Side-chain changes in a nanobody designed against EngB

The target is the probable GTP-binding protein EngB from unclassified Gammaproteobacteria: MTLSLDFRQAEFLTSAHTLAQLPVDKGREVAFAGRSNSGKSSVLNLITDHKGLARISRTPGRTRTMNSFALGEAVRLVDLPGYGYARVPKNLREYWDKTMNNYLSTRESLTGLVLITDIRRELCDSDRLLLEWCQAVDLPVHVLLNKADKMSRGASHGVLQKIKKGSKSREVSVQLFSVLKKTGIDELRNWITAHLLDRR

The starting nanobody, numbered sequentially along its chain, is: QVQLQESGGGLVQPGGSLRLSCAASGDVSSFKLMGWYRQSPGKQRELVATILESGSIFHVYSVKGRFTISRENAKNAWYLQMNSLKPEDTGVYYCHAVREGREQSWGQGTQVTVSS

Predicted starting complex, target first:
Amino acid sequence: MTLSLDFRQAEFLTSAHTLAQLPVDKGREVAFAGRSNSGKSSVLNLITDHKGLARISRTPGRTRTMNSFALGEAVRLVDLPGYGYARVPKNLREYWDKTMNNYLSTRESLTGLVLITDIRRELCDSDRLLLEWCQAVDLPVHVLLNKADKMSRGASHGVLQKIKKGSKSREVSVQLFSVLKKTGIDELRNWITAHLLDRR
Amino acid sequence: QVQLQESGGGLVQPGGSLRLSCAASGDVSSFKLMGWYRQSPGKQRELVATILESGSIFHVYSVKGRFTISRENAKNAWYLQMNSLKPEDTGVYYCHAVREGREQSWGQGTQVTVSS
Repeated sequence: MTLSLDFRQAEFLTSAHTLAQLPVDKGREVAFAGRSNSGKSSVLNLITDHKGLARISRTPGRTRTMNSFALGEAVRLVDLPGYGYARVPKNLREYWDKTMNNYLSTRESLTGLVLITDIRRELCDSDRLLLEWCQAVDLPVHVLLNKADKMSRGASHGVLQKIKKGSKSREVSVQLFSVLKKTGIDELRNWITAHLLDRR
Repeated sequence: QVQLQESGGGLVQPGGSLRLSCAASGDVSSFKLMGWYRQSPGKQRELVATILESGSIFHVYSVKGRFTISRENAKNAWYLQMNSLKPEDTGVYYCHAVREGREQSWGQGTQVTVSS
């Protein structure tokens, strides 16, 4: 039997504001994180071939939940709240940071994280902090340099190599991606599949 | 398995101070992340503070400026200095560590009571 996932079968499972509201911490899950407006929801919709599966929100309160999507028995994708909102009150931003750090540090079924970035802005301070936390908890991270279609091939390759060299961790991988041109989908799906179905 | 043991809890008046210690049975130099959590009566366990292998520190907003996490690798220990204690800081405090391979360890907990 071939170990594979049909991403088109992704279905909404639950929405959680707190860790206690997440599905029972069993099985395996891969989380998606990124700065607001990095294209995280568009990436999720593209790889699952579902229009609107992951919601694109213009309202900060609408992106404050962790949304779980089932891909099979005890196998999940988790859409984490976006970060870096300019108009979010400080205490609400601090709540997010607490919740995110707690999730990364203690969630047993979490086996990998996809970090969506905008290639033109490279890694912001919040992205770098997130990578530091993931490395500290030995969580594999796959960095998507999204919107690669907005750069020349030489420029995008340069950014890719820069970020690869800047990461000394064997648990960080990086790829170019474009929702608009629909490039990089198979590499992303393969990475997610490996981390959801790879048994250790 | 690494075993963690808290000490330093107790009863204190509002505005007072306590210093919690977490002693580890294993080599703390192998720890990726060391932290403190607390559980108030009737509530879920929540993060208080974390220190990473790199030395990077995170404190939750409610304790920022009042609590300080620190570590002492030579003693296989890390600490939580708690100043300006408030009744809402009352709870059982747990130390937590993550090692390579995402292996987690938790202490047994120490009671902190801040009463007027």

All structures and binding outcomes here come from computation rather than measurement.

The first mutant changes glutamate 100 to arginine in the binder's CDR3, where the glutamate only grazes the target's Asp138. Against the starting design, it is predicted to win on affinity, and it is carried forward. Arg100 also just brushes Asp138, while the binder's Leu33 gains contact with Val137. Replacing a negative charge with a positive one beside an aspartate probably helps.

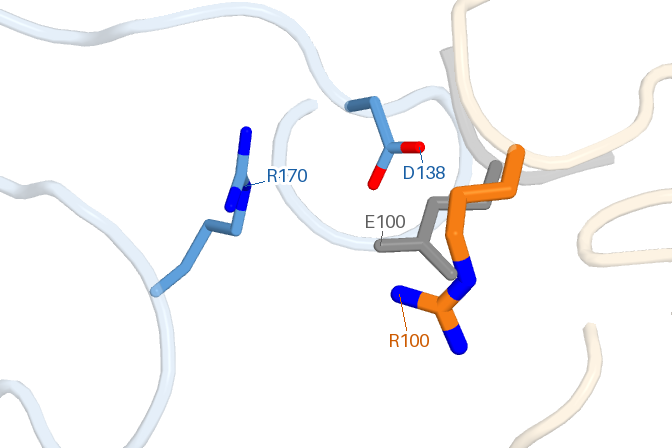
Glutamate 100 to arginine near Asp138 and Arg170, with the old side chain gray, the new one orange and target residues blue. Only one of the repeated predictions is pictured each time, with dashes for its possible hydrogen bonds; the description keeps to bonds found in a majority of the models.

Phe58 in CDR2 lies against the target's Asp97, Lys98 and Asn101. If the binder changes phenylalanine 58 to tyrosine, the complex is expected to form far less readily than with the best design so far. Tyr58 trades Lys98 for Trp133 and, despite gains elsewhere, the binder's Tyr37 loses its hydrogen bond to Asn102. The added hydroxyl may shift how the framework sits.

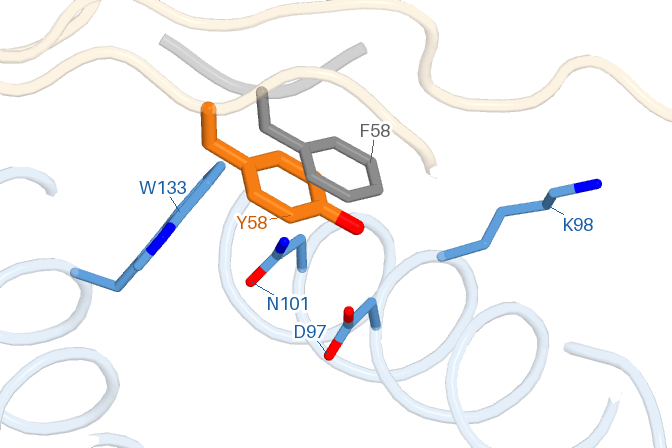
Phenylalanine 58 to tyrosine, with target Asp97, Lys98, Asn101 and Trp133.

The binder's Arg100 has only its glancing contact with Asp138. With a change of arginine 100 to tyrosine, predicted affinity decreases. Tyr100 rests more fully on Asp138, but the binder's Leu33 leaves Val137. Charge seems to matter more here than contact area.

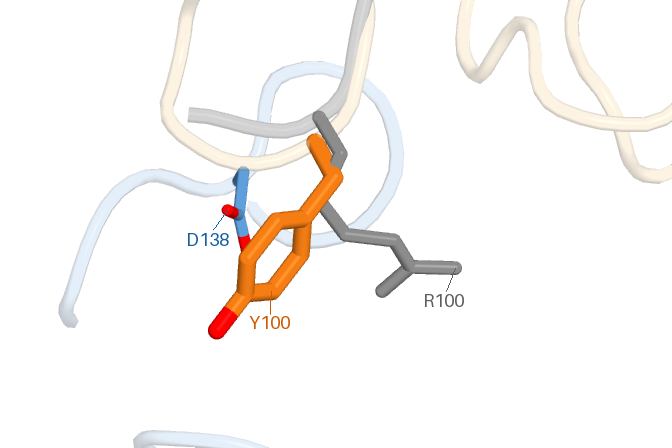
Arginine 100 to tyrosine, with target Asp138.

The next change is glutamine 104 to asparagine in CDR3, where the glutamine touches the target's Thr106 and hydrogen-bonds to its backbone. The modelled hold on the target becomes much looser, and no reliable binding arrangement emerges. The shorter side chain may fail to reach Thr106.

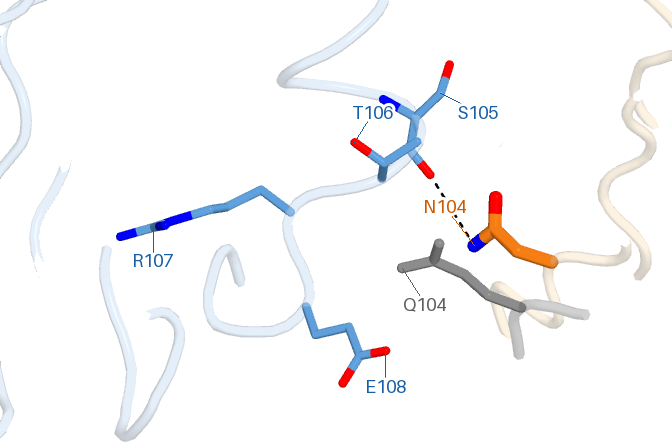
Glutamine 104 to asparagine, with target Ser105, Thr106, Arg107 and Glu108.

Leu52 in CDR2 sits against the target's Glu132, Trp133 and Ala136. Changing leucine 52 to glutamate counts as a loser for predicted binding. Glu52 keeps only Ala136, and the binder's Leu33, Tyr37 and Leu47 lose contacts too. Repulsion from Glu132 is a plausible cause.

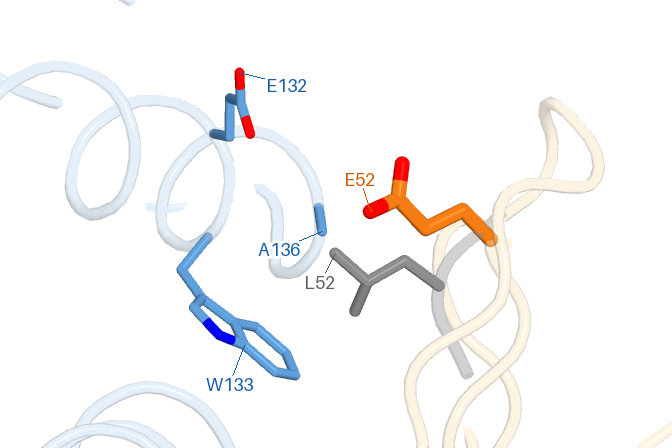
Leucine 52 to glutamate, with target Glu132, Trp133 and Ala136.

Arg102 in CDR3 hydrogen-bonds to the target backbone at Leu104, Arg107 and Val137, and lies along Val137, Asp138 and Leu139. Against the best design so far, the arginine 102 to asparagine mutant loses heavily on predicted affinity. The model cannot place it with confidence, probably because asparagine is too short to span these backbone groups.

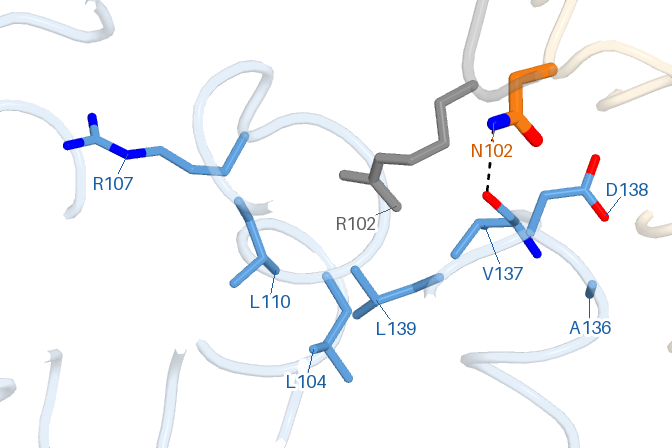
Arginine 102 to asparagine, with target Leu104, Arg107, Val137, Asp138 and Leu139.

Ser56 in CDR2 makes a hydrogen bond to the target's Glu132. If the binder changes serine 56 to asparagine, the complex is expected to form about as readily. Asn56 bonds to the same glutamate, so either small donor appears to serve, and serine stays.

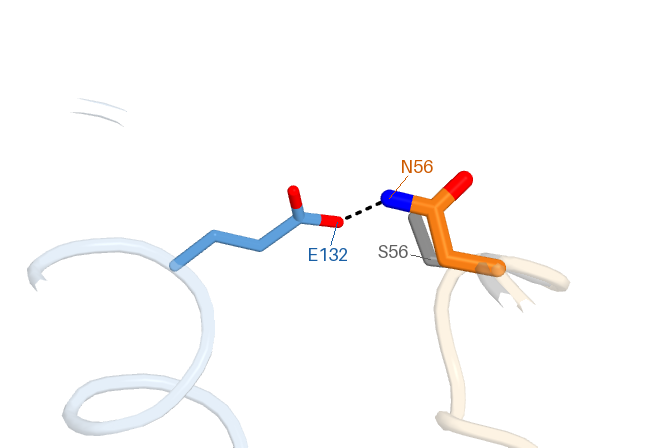
Serine 56 to asparagine, with target Glu132.

Lys32 in CDR1 touches the target's Ala136 and forms a salt bridge with Asp138. With a change of lysine 32 to arginine, predicted affinity stays roughly put. Arg32 reproduces both interactions, as suits another long, positive side chain, and lysine is retained.

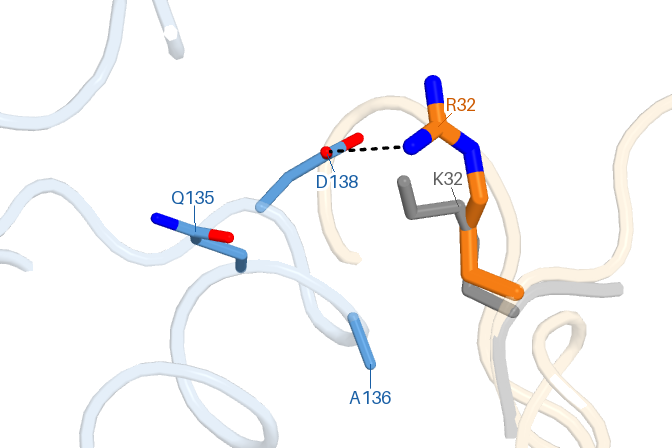
Lysine 32 to arginine, with target Gln135, Ala136 and Asp138.

Another change is glutamine 104 to phenylalanine, at the binder residue that touches Thr106 and bonds to its backbone. The modelled hold becomes tighter, and this mutant is now the best design so far. Phe104 gives up the hydrogen bond but spreads across the target's Ser105, Thr106, Arg107 and Glu108, while the binder's His96 gains a bond to the Ser105 backbone. Together with the asparagine result, this suggests that reach and coverage matter more than an amide.

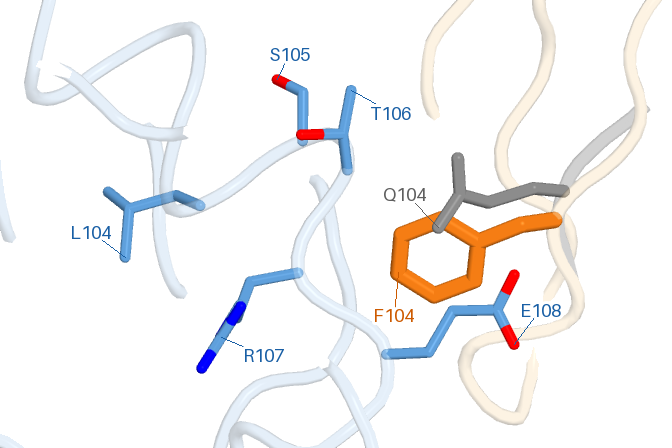
Glutamine 104 to phenylalanine, with target Ser105, Thr106, Arg107 and Glu108.

In this design the binder's Arg102 bonds to the backbone of Arg107, Leu110 and Val137 and rests on Asp138 and Leu139. Changing arginine 102 to leucine counts as a heavy loser for predicted binding. No dependable complex is found, and a hydrocarbon side chain would leave those backbone groups without a donor.

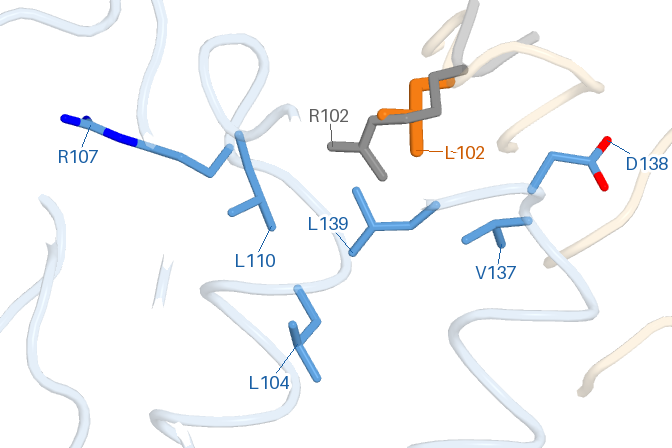
Arginine 102 to leucine, with target Arg107, Leu110, Val137, Asp138 and Leu139.

Glu53 in CDR2 has no lasting contact with the target. Against the best design so far, the glutamate 53 to serine mutant roughly ties on predicted affinity and is not kept. Ser53 makes no steady contact either, so the position seems to lie outside the interface.

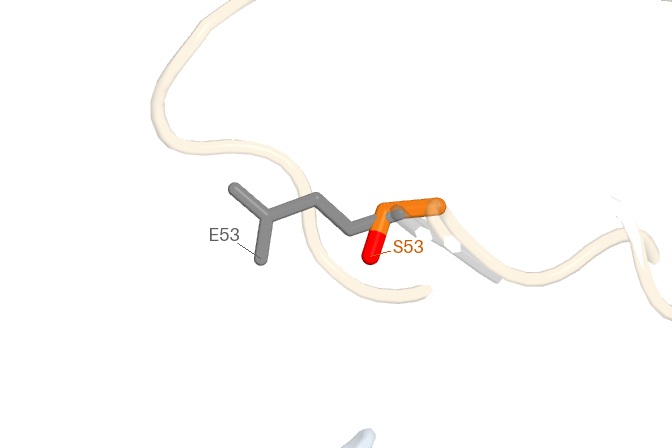
Glutamate 53 to serine, with no target residue close enough to draw.

The binder's Arg102 still bonds to the target backbone and touches Asp138 and Leu139. If arginine 102 changes to aspartate, the complex is expected to form far less readily. Its arrangement becomes uncertain, and a short acid would be ill suited to backbone carbonyls and the neighboring Asp138.

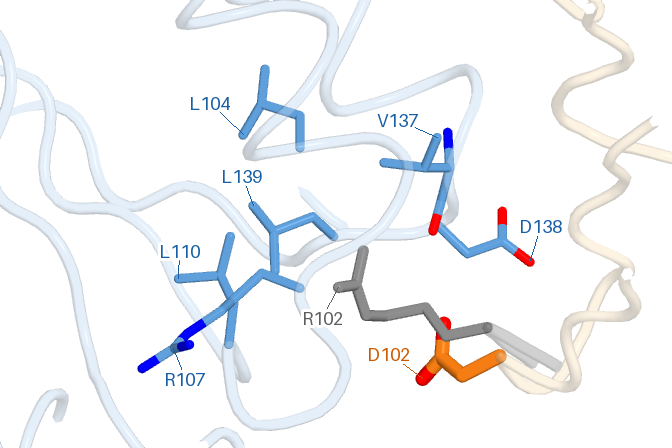
Arginine 102 to aspartate, laid onto the earlier design's pose, with target Arg107, Leu110, Val137 and Asp138.

The following mutant changes arginine 102 to tryptophan, replacing the binder's link to the backbone of Arg107, Leu110 and Val137. Predicted affinity decreases sharply, with no trustworthy placement on the target. Tryptophan has bulk and a ring NH, but it probably cannot bond in several directions as arginine does.

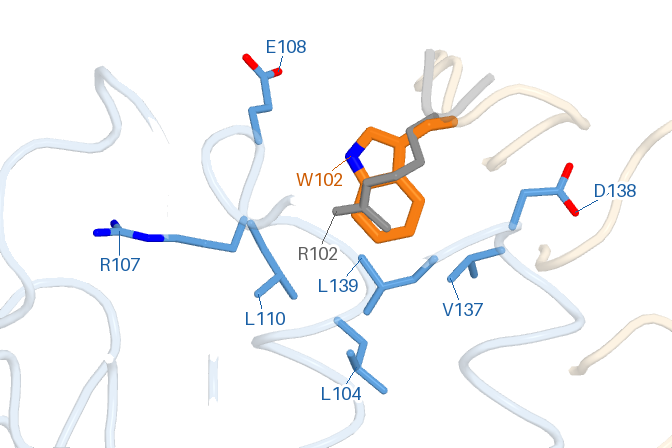
Arginine 102 to tryptophan, with target Arg107, Leu110, Val137, Asp138 and Leu139.

The next change is glycine 101 to arginine in CDR3, where the glycine backbone hydrogen-bonds to the target's Asp138. The modelled hold becomes much looser, and the mutant finds no convincing fit. Even with a charge that complements Asp138, a side chain may crowd this close approach.

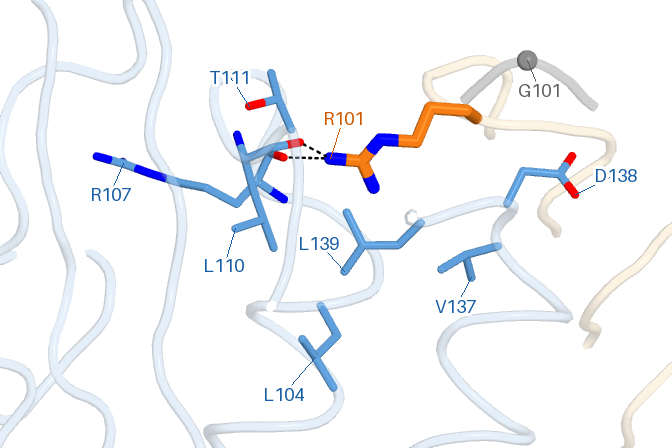
Glycine 101 to arginine, with target Leu110, Thr111, Val137, Asp138 and Leu139.

Changing glycine 101 to leucine alters the same binder residue, with its backbone bond to Asp138. This counts as a heavy loser for predicted binding, again without a reliable complex. Since charged and nonpolar replacements fare alike, the loop probably needs glycine's small size or backbone freedom.

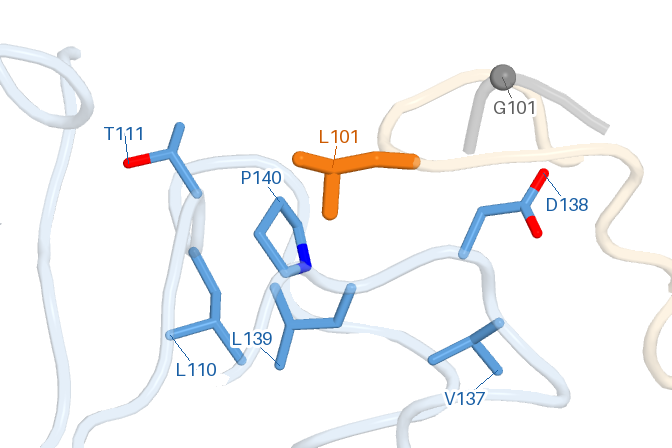
Glycine 101 to leucine, laid onto the earlier design's pose, with target Val137, Asp138, Leu139 and Pro140.

Another mutant changes arginine 102 to histidine, at the binder's contact with the Arg107, Leu110 and Val137 backbone. Against the best design so far, it loses by a wide margin on predicted affinity. His102 does settle into the site, bonding to the backbone of Leu104 and Leu110, but the binder's Lys32 loses Ala136 and Asp138, and its Leu33 loses Ser105. Accommodating the shorter ring may pull CDR1 out of place.

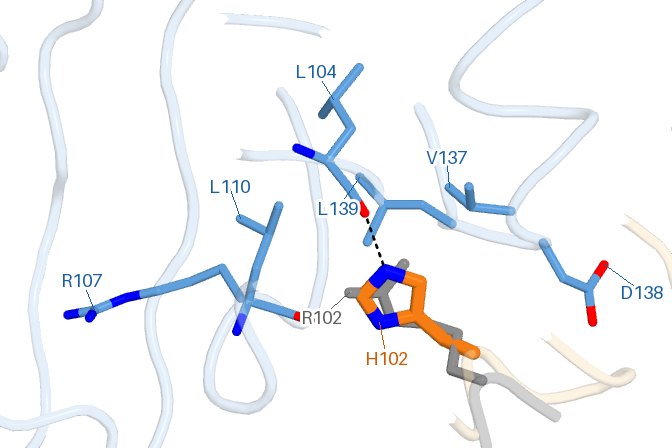
Arginine 102 to histidine, with target Leu104, Arg107, Leu110, Val137 and Asp138.

The binder's Leu52 now touches the target's Glu132 and Ala136. If leucine 52 changes to threonine, the complex is expected to form more readily, and the change is kept. Thr52 touches only Ala136. The binder gains hydrogen bonds from Lys32 to the Gln135 backbone, Tyr37 to Ser105, and Arg102 to the Leu104 backbone. It loses the Lys32 salt bridge and the bonds from Thr50 to Asn101 and Ser56 to Glu132. A smaller residue without glutamate's charge may let the binder reseat, though this mixed exchange does not clearly explain the gain.

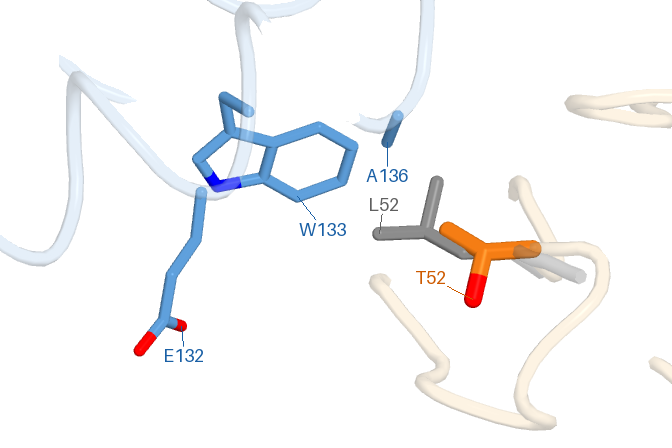
Leucine 52 to threonine, with target Glu132, Trp133 and Ala136.

The binder's Arg102 now bonds to the backbone of Leu104, Arg107, Leu110 and Val137. With a change of arginine 102 to serine, predicted affinity decreases steeply. No credible complex emerges, presumably because a small hydroxyl cannot bridge that network.

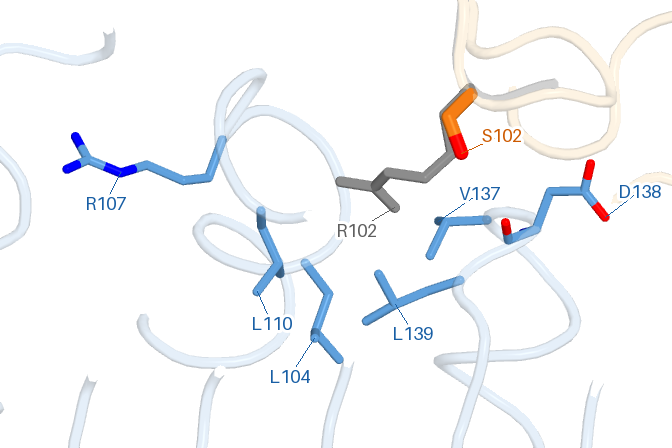
Arginine 102 to serine, laid onto the earlier design's pose, with target Leu104, Arg107, Leu110 and Val137.

The best design overall combines glutamate 100 to arginine, glutamine 104 to phenylalanine and leucine 52 to threonine. It has a confidently modelled interface and is predicted to bind far better than the starting nanobody: QVQLQESGGGLVQPGGSLRLSCAASGDVSSFKLMGWYRQSPGKQRELVATITESGSIFHVYSVKGRFTISRENAKNAWYLQMNSLKPEDTGVYYCHAVRRGREFSWGQGTQVTVSS

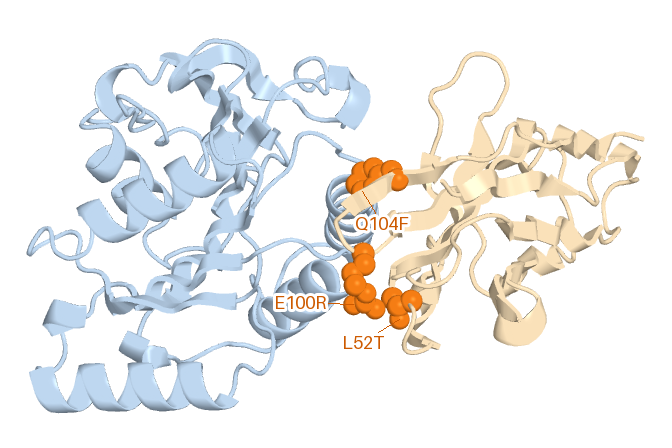
The final complex, with the target pale blue, the binder pale orange and the changed side chains as orange spheres.

Against this target, the predictions chiefly favor a CDR3 that keeps Gly101 close to the target's Asp138 and extends Arg102 to the backbone of Leu104, Arg107, Leu110 and Val137. Every replacement tried at either position is strongly disfavored. They also favor a positive residue at binder position 100 and a broad aromatic ring at 104, covering the target from Ser105 to Glu108.

In CDR2, the predictions prefer a small, neutral threonine at 52 beside the target's Ala136, and phenylalanine at 58 against Asp97, Lys98 and Asn101. The binder's Tyr37, Glu46 and Leu47 add framework contacts but remain untested, while positions 32, 53 and 56 tolerate the changes tried. Beyond disturbing Gly101 or Arg102, the features to avoid are an acid at 52 or 100, tyrosine at 58 or 100, and a shortened side chain at 104.